Mutating a Minibinder Against the Acetyl Transferase YoaA

The target was the alanine acetyl transferase YoaA from Loigolactobacillus.

Target sequence: MKFELYHPMMSTNYTLDWLTQTPLKQIKAALPSQSSMTATAQQINQAMQLIMHNQALIWGITHRQTKTFCGIVRLDISPDQQATLKFSYRQQTLTLAAQLEIIAYLAAFTFKQLKLQRFVVNTANSAVGLRRQLLTQNYSPSKEKIYLIKNK

Starting binder sequence: SEEDDDRLEELIEEPLRKQEREKRRLEREFGTFEEIRRLPRRRREEAEREYARFMRDEFAAFDAIIAAFLQ

A model of the two together, with the target as the first chain:
């Protein structure tokens, strides 16, 4: 299945859609970098190339009720049947509750739709408490403690 | 620069508005990703082709604007 078809994705409270769907200023304001508008636009272009080449899924996260852009979630697909999730956001724009909800949604997507064997969360720069919560939910740490692994 | 940022925003705004209208049309006709999955196979395949075409057109337009801006 072509990756460009996996949008919009709808968890209980959040919509995941391609970054080209969000005004450039909103993306720039929600990301942790101090990138220019030009650098932000180039990052969006690079994300689209990865999606079109089936190398990664990269979505912007919008809270549906408030219409607030909250950050970016990226799912890297490896040849060894693994997907790795990472969030990018600024100054608590993506809460712990949001991260847990989106992780649960994308774990189910990874196992059921992508039919992969392993789902990994990169907890670097994640919300305080995310690692602890995931460890109670059948995730196991890798040798590098920032990666938490859930098997199919 | 601030002037370069303003220029880029102006160049992107019109294509973004046009693409938002087309996306709303597709969502009215076929629905969201979950709704599309529940369509009969022939309708689902039609929706997938239309969404894929829309995204390729949006990508190409965005890429062209960035390329022109950087020259």
């Amino acid at each position: 299945m072509k990756f460009e078809l996996y949008h919009p994705m709808m968890s209980t409270n959040y919509t995941l859609d391609w970054l080209t769907q969000t005004p450039l200023k909103q993306i720039k304001a929600a990301l942790p970098s101090q990138s220019s508008m030009t650098a932000t636009a180039q990052q969006i272009n690079q994300a689209m190339q990865l999606i079109m080449h089936n190398q990664a899924l990269i979505w912007g996260i919008t809270h549906r009720q408030t219409k607030t852009f909250c950050g970016i979630v990226r799912l890297d697909i490896s040849p060894d049947q693994q997907a790795t999730l990472k969030f990018s956001y600024r100054q608590q724009t993506l809460t712990l509750a949001a991260q847990l909800e989106i992780i649960a949604y994308l774990a189910a997507f990874t196992f059921k739709q992508l039919k992969l064997q392993r789902f990994v969360v990169n907890t670097a720069n994640s919300a305080v408490g995310l690692r602890r919560q995931l460890l109670t939910q059948n995730y196991s740490p890798s040798k590098e403690k920032i990666y938490l692994i859930k098997n199919k | 620069s601030e002037e370069d940022d303003d220029r880029l925003e102006e160049l992107i705004e019109e294509p973004l508005r046009k693409q938002e209208r087309e996306k709303r049309r597709l969502e009215r006709e076929f629905g969201t990703f979950e709704e599309i999955r529940r369509l009969p196979r022939r309708r689902r395949e039609e929706a997938e082709r239309e969404y894929a075409r829309f995204m390729r057109d949006e990508f190409a337009a965005f890429d062209a604007i960035i390329a022109a801006f950087l020259q």

All structures and binding effects described here were computed, not measured.

The predicted outcome of I12L+R56W was no real change in binding relative to the starting binder, which served as the working design. In the binder's third helix, Arg56 had formed a salt bridge with target Glu4 while lying near the like charge of target Lys2. Tryptophan gave up both the attraction and the repulsion and rested against target Met52, perhaps an even trade. Binder residue 12, in the first helix, only grazed target Leu24 as either isoleucine or leucine. Neither mutation was kept.

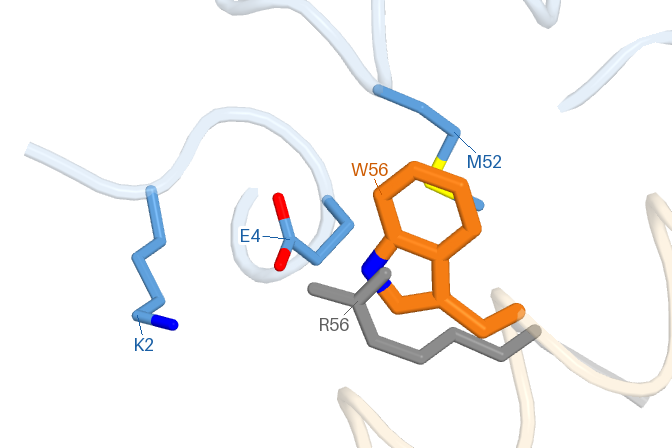
R56W beside target Lys2, Glu4 and Met52, with the old side chain in gray, the new one in orange and target residues in blue. Each close-up shows one of several predicted models, with close polar atoms joined by dashes; the text counts only contacts that most of the models share.

Introducing F33L gave no shift in modelled binding. Phe33, in the binder's second helix, had lain against target Tyr6 and Met9, whereas leucine met target Leu5 and His7. One set of packing contacts apparently stood in for another, and the working design retained Phe33.

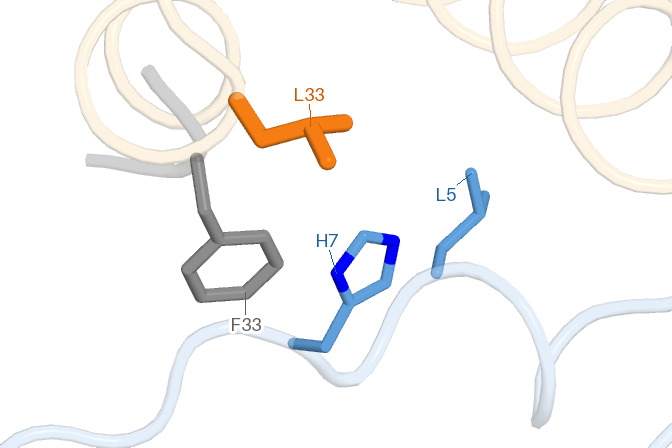
F33L near target Leu5 and His7, with the old binder superimposed on the new pose.

When the binder took on K23R, the computed result was no change in binding. Arginine preserved the salt bridge from this first-helix position to target Asp17 and added packing and a hydrogen bond with target His7. Binder Leu16 meanwhile lost touch with target Pro23, which may have offset the additions. Lys23 stayed.

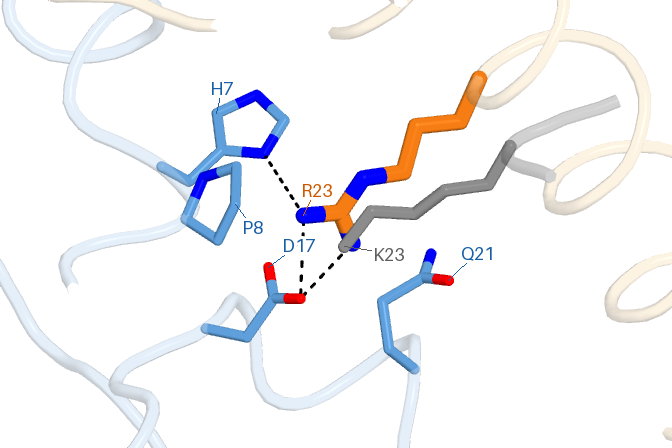
K23R with target His7, Pro8, Asp17 and Gln21.

With F33I included, the binder was predicted to track the working design closely. Like leucine, isoleucine exchanged target Tyr6 and Met9 for Leu5 and His7. In this background an aliphatic side chain seemed to serve about as well as the ring, and the mutation was set aside.

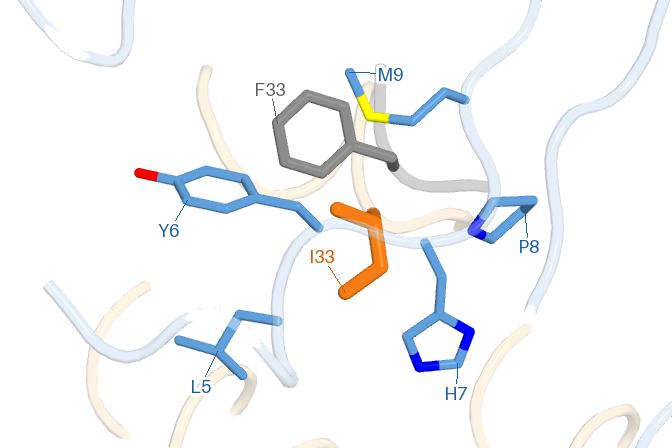
F33I beside the target stretch from Leu5 to Met9.

The expected outcome of M55L was essentially unchanged binding. Met55, in the binder's third helix, had leaned on target Trp18. Leucine, a hydrophobic residue of similar size, held that contact and also reached target Glu4. The swap appeared conservative and was not carried forward.

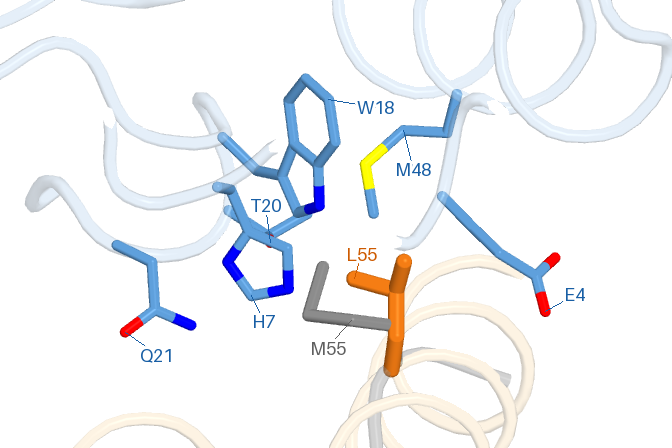
M55L with nearby target residues, including Glu4, Trp18 and Met48.

Introducing L70M left predicted binding where it was. Near the end of the binder's third helix, leucine and methionine both sat against target Thr38, so the longer, more flexible chain found no new partner. The working design kept Leu70.

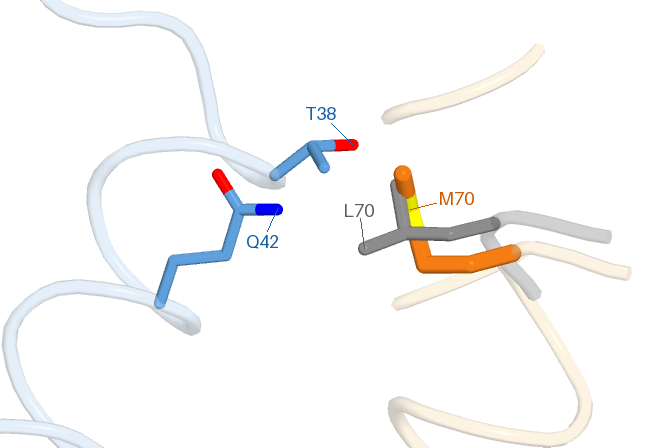
L70M beside target Thr38 and Gln42.

When the binder took on E58S, the model showed no appreciable change in binding. Glu58, in the binder's third helix, had touched target Thr20 and formed hydrogen bonds to it and to target Gln21, while the short serine made no lasting contact. Those bonds were probably worth little overall, as often happens when polar groups can bond equally well to water. Serine was not adopted.

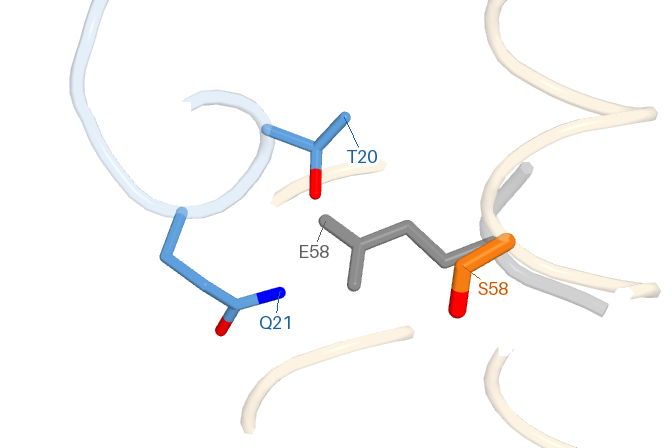
E58S with target Thr20 and Gln21.

With D5G+E9Y included, the mutant was expected to bind about as well as the working design. In the binder's first helix, Asp5 had rested on target Met37, which glycine only brushed. Binder Glu9 had contacted target Met37 and formed a salt bridge with target Lys25, whereas tyrosine simply lay against the lysine. Binder Leu8 also drew away from target Leu24 and Met37. The contacts did not explain why these losses were tolerated, and neither mutation was kept.

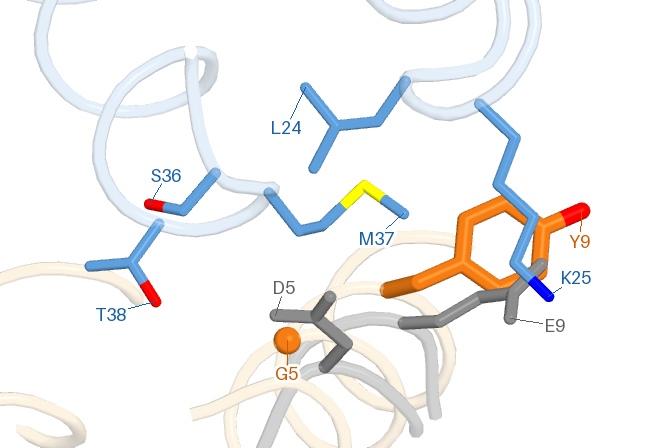
D5G+E9Y near target Leu24, Lys25, Met37 and Thr38.

The computed outcome of A52K was no real change in binding. Ala52, in the binder's third helix, had scarcely reached target Glu4 and Leu5. Lysine extended to target Met1 but formed no salt bridge with Glu4, and a contact with the end of a chain may have offered little. Alanine remained.

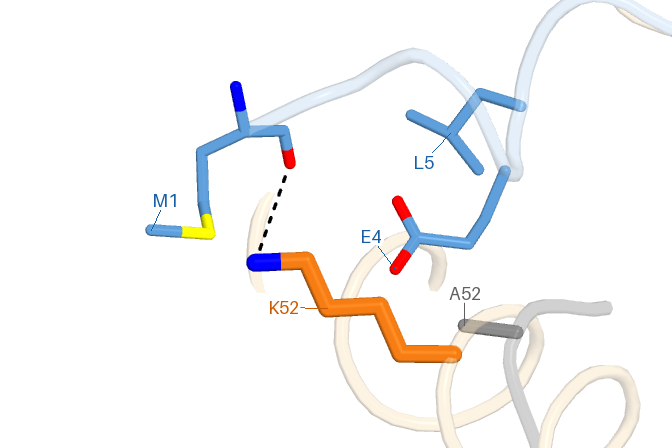
A52K with target Met1, Glu4 and Leu5.

Introducing L16F produced no shift in predicted binding. Leu16, in the binder's first helix, had touched target Pro23, and the larger ring spread across target Gln21 and Thr22 as well. Covering these polar residues with a hydrophobic group apparently earned little, so the working design was unchanged.

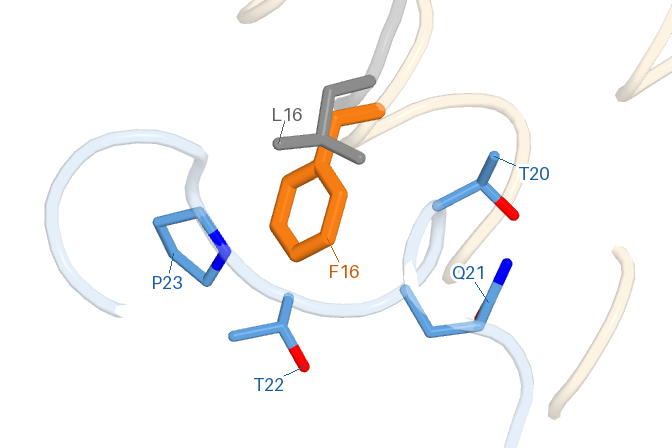
L16F beside target Thr20, Gln21, Thr22 and Pro23.

When the binder took on L8I, modelled binding stayed about the same. Leu8, in the binder's first helix, had nestled against target Leu24 and Met37, but isoleucine, which branches closer to the backbone, only skimmed them. A new hydrogen bond from binder Asp5 to the backbone of target Met37 may have compensated. Leu8 was retained.

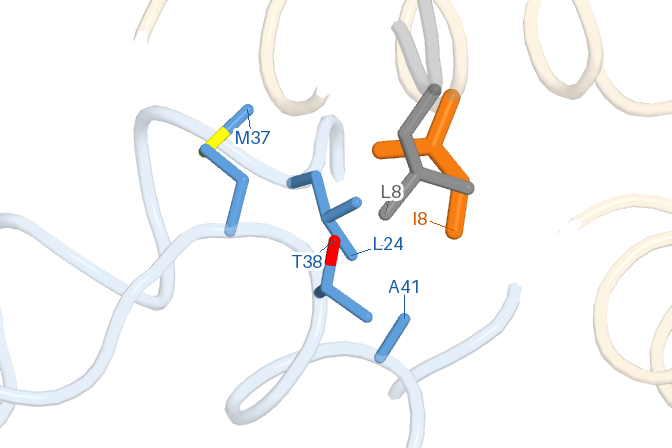
L8I among target Leu24, Met37, Thr38 and Ala41.

With E58Y included, the binder was predicted to outbind the working design. Tyrosine surrendered the glutamate's hydrogen bonds to target Thr20 and Gln21, but still lay against Thr20 and now reached target Met48. Since removing those bonds with serine had made no difference, the gain probably came from adding the ring, a good partner for methionine. Elsewhere, binder Ile12, Lys23 and Tyr51 gained contacts with target Leu24, His7 and Leu5, respectively, while binder Leu16 left target Pro23 and binder Phe62 left target Thr20. This mutant became the working design.

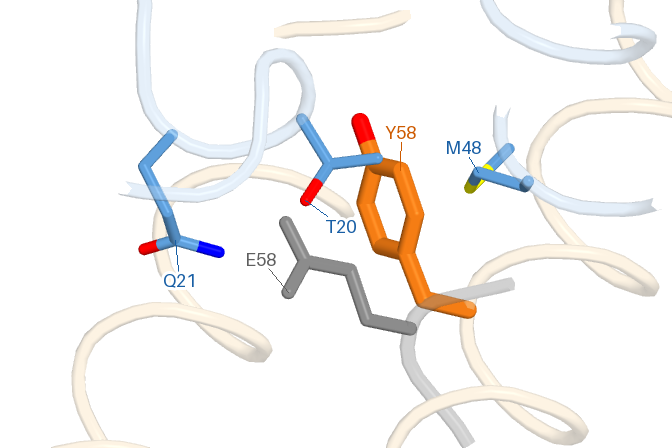
E58Y with target Thr20, Gln21 and Met48.

The predicted outcome of F33I, now made alongside Tyr58, was a loss of binding. In this working design, binder Phe33 touched target Phe109 and Gln113 in addition to Tyr6 and Met9. Isoleucine kept only Tyr6 of these and picked up target Met1 and Leu5, while binder Ile12 lost target Leu24. The same mutation had been neutral earlier, which suggested that the ring mattered more once it occupied this broader site. Phe33 was kept.

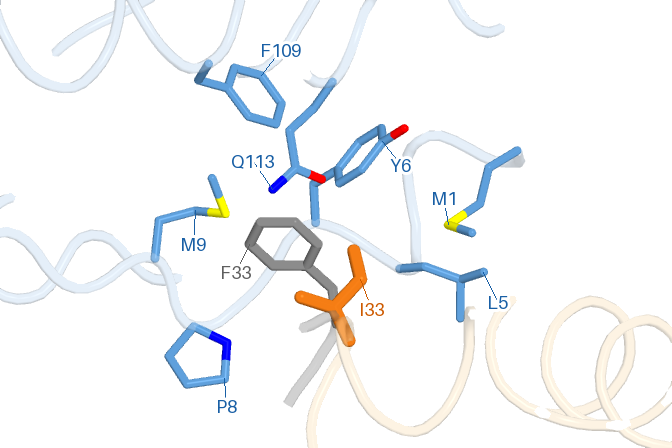
F33I with target Met1, Leu5, Tyr6, Met9, Phe109 and Gln113.

Introducing F62T brought an improvement in computed binding. Phe62, in the binder's third helix, had pressed against target Ala41, Ile44, Asn45 and Met48. Threonine replaced all that packing with a hydrogen bond to Asn45. Binder Asp5 gained a hydrogen bond to the backbone of target Met37, and binder Lys23 traded packing for a hydrogen bond at target His7. Binder Leu8 and Ile12 both left target Leu24, with Leu8 gaining target Thr38. A small hydroxyl-bearing side chain may have suited the asparagine better and let the helices settle differently. F62T joined E58Y in the working design.

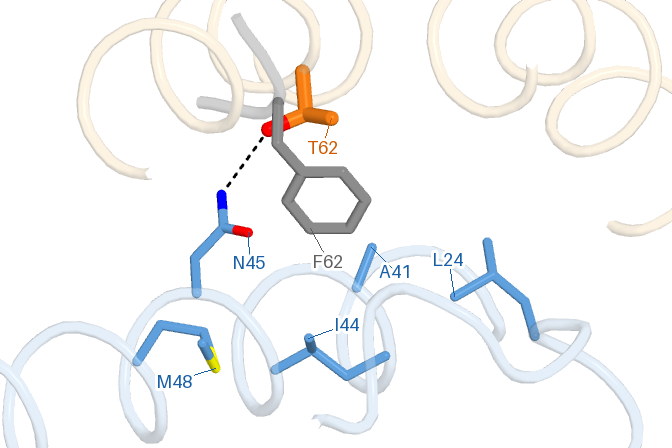
F62T near target Ala41, Ile44, Asn45 and Met48.

When the binder took on F59L, the result was better predicted binding. One helical turn from binder Thr62, Phe59 had lain against target Asn45, Met48 and Gln49. Leucine kept Asn45 and Gln49, and binder Ile12 regained target Leu24. The local contacts alone did not account for the gain, although a smaller hydrophobic residue may have fitted more easily beside binder Tyr58. F59L was carried forward.

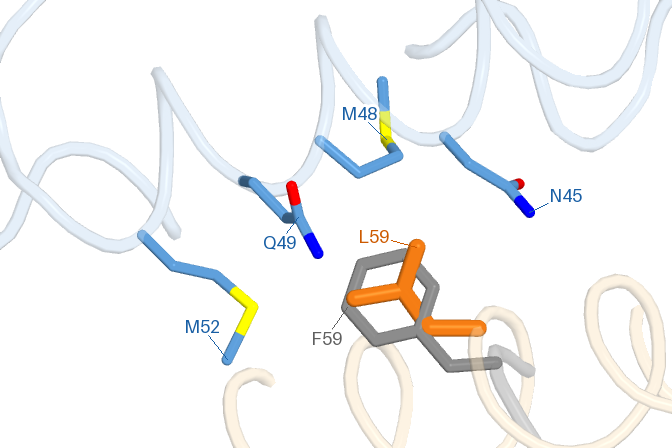
F59L with target Asn45, Met48, Gln49 and Met52.

With L16S+E20K included, the binder was expected to bind more strongly than the working design. In the binder's first helix, Leu16 by now had no persistent partner, and serine lightly touched target Thr20. Binder Lys20 settled against target Gln21, which the glutamate had only grazed. Between the two mutations, binder Gln19 formed new hydrogen bonds to target Gln21 and to the side chain and backbone of target Thr20. These may have outweighed the loss of contacts from binder Asp5, Glu9 and Thr32, namely a hydrogen bond to target Met37, a salt bridge with target Lys25 and packing against target Pro8. Neither mutation was tried alone, so the credit belonged to the pair, and both were kept.

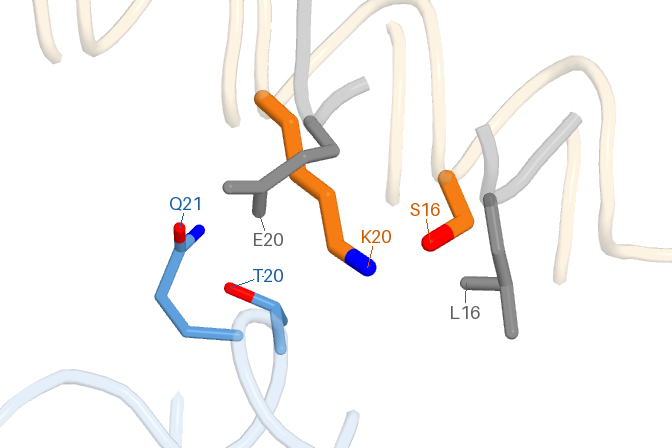
L16S+E20K beside target Thr20 and Gln21.

The best design of the series carried L16S+E20K+E58Y+F59L+F62T. It was predicted to bind far better than the starting binder, and its interface was modelled with confidence.

Final binder sequence: SEEDDDRLEELIEEPSRKQKREKRRLEREFGTFEEIRRLPRRRREEAEREYARFMRDYLAATDAIIAAFLQ

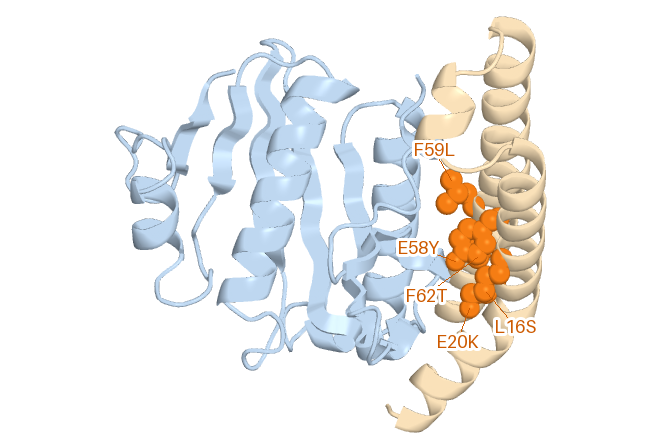
The whole final complex, with the target in pale blue, the binder in pale orange and the side chains that differ from the start as orange spheres.

Taken together, the predictions favored a binder whose third helix met target Trp18, Thr20 and Met48 with aromatic and aliphatic side chains. Binder Tyr51, Phe54 and Met55 covered the tryptophan, Tyr58 lay against the threonine, and Met55 and Leu59 reached the methionine in the final model. Target Asn45 took polar partners, binder Thr62 and Asp63. In the first helix, the favored arrangement placed hydrophobic Leu8 and Ile12 against target Leu24, Ser16 and Lys20 around a Gln19 that bonded to target Thr20 and Gln21, and a positive charge at position 23 opposite target Asp17. In the second helix, it placed an aromatic ring at position 33 against target Tyr6, Met9 and Gln113.

The predictions argued against glutamate or serine in place of binder Tyr58 and, once that tyrosine was present, against bulky phenylalanines at binder positions 59 and 62 or isoleucine at 33. They gave no reward for merely enlarging binder residues 16 or 52, favoring side chains that fitted their part of the target over those that simply touched more of it.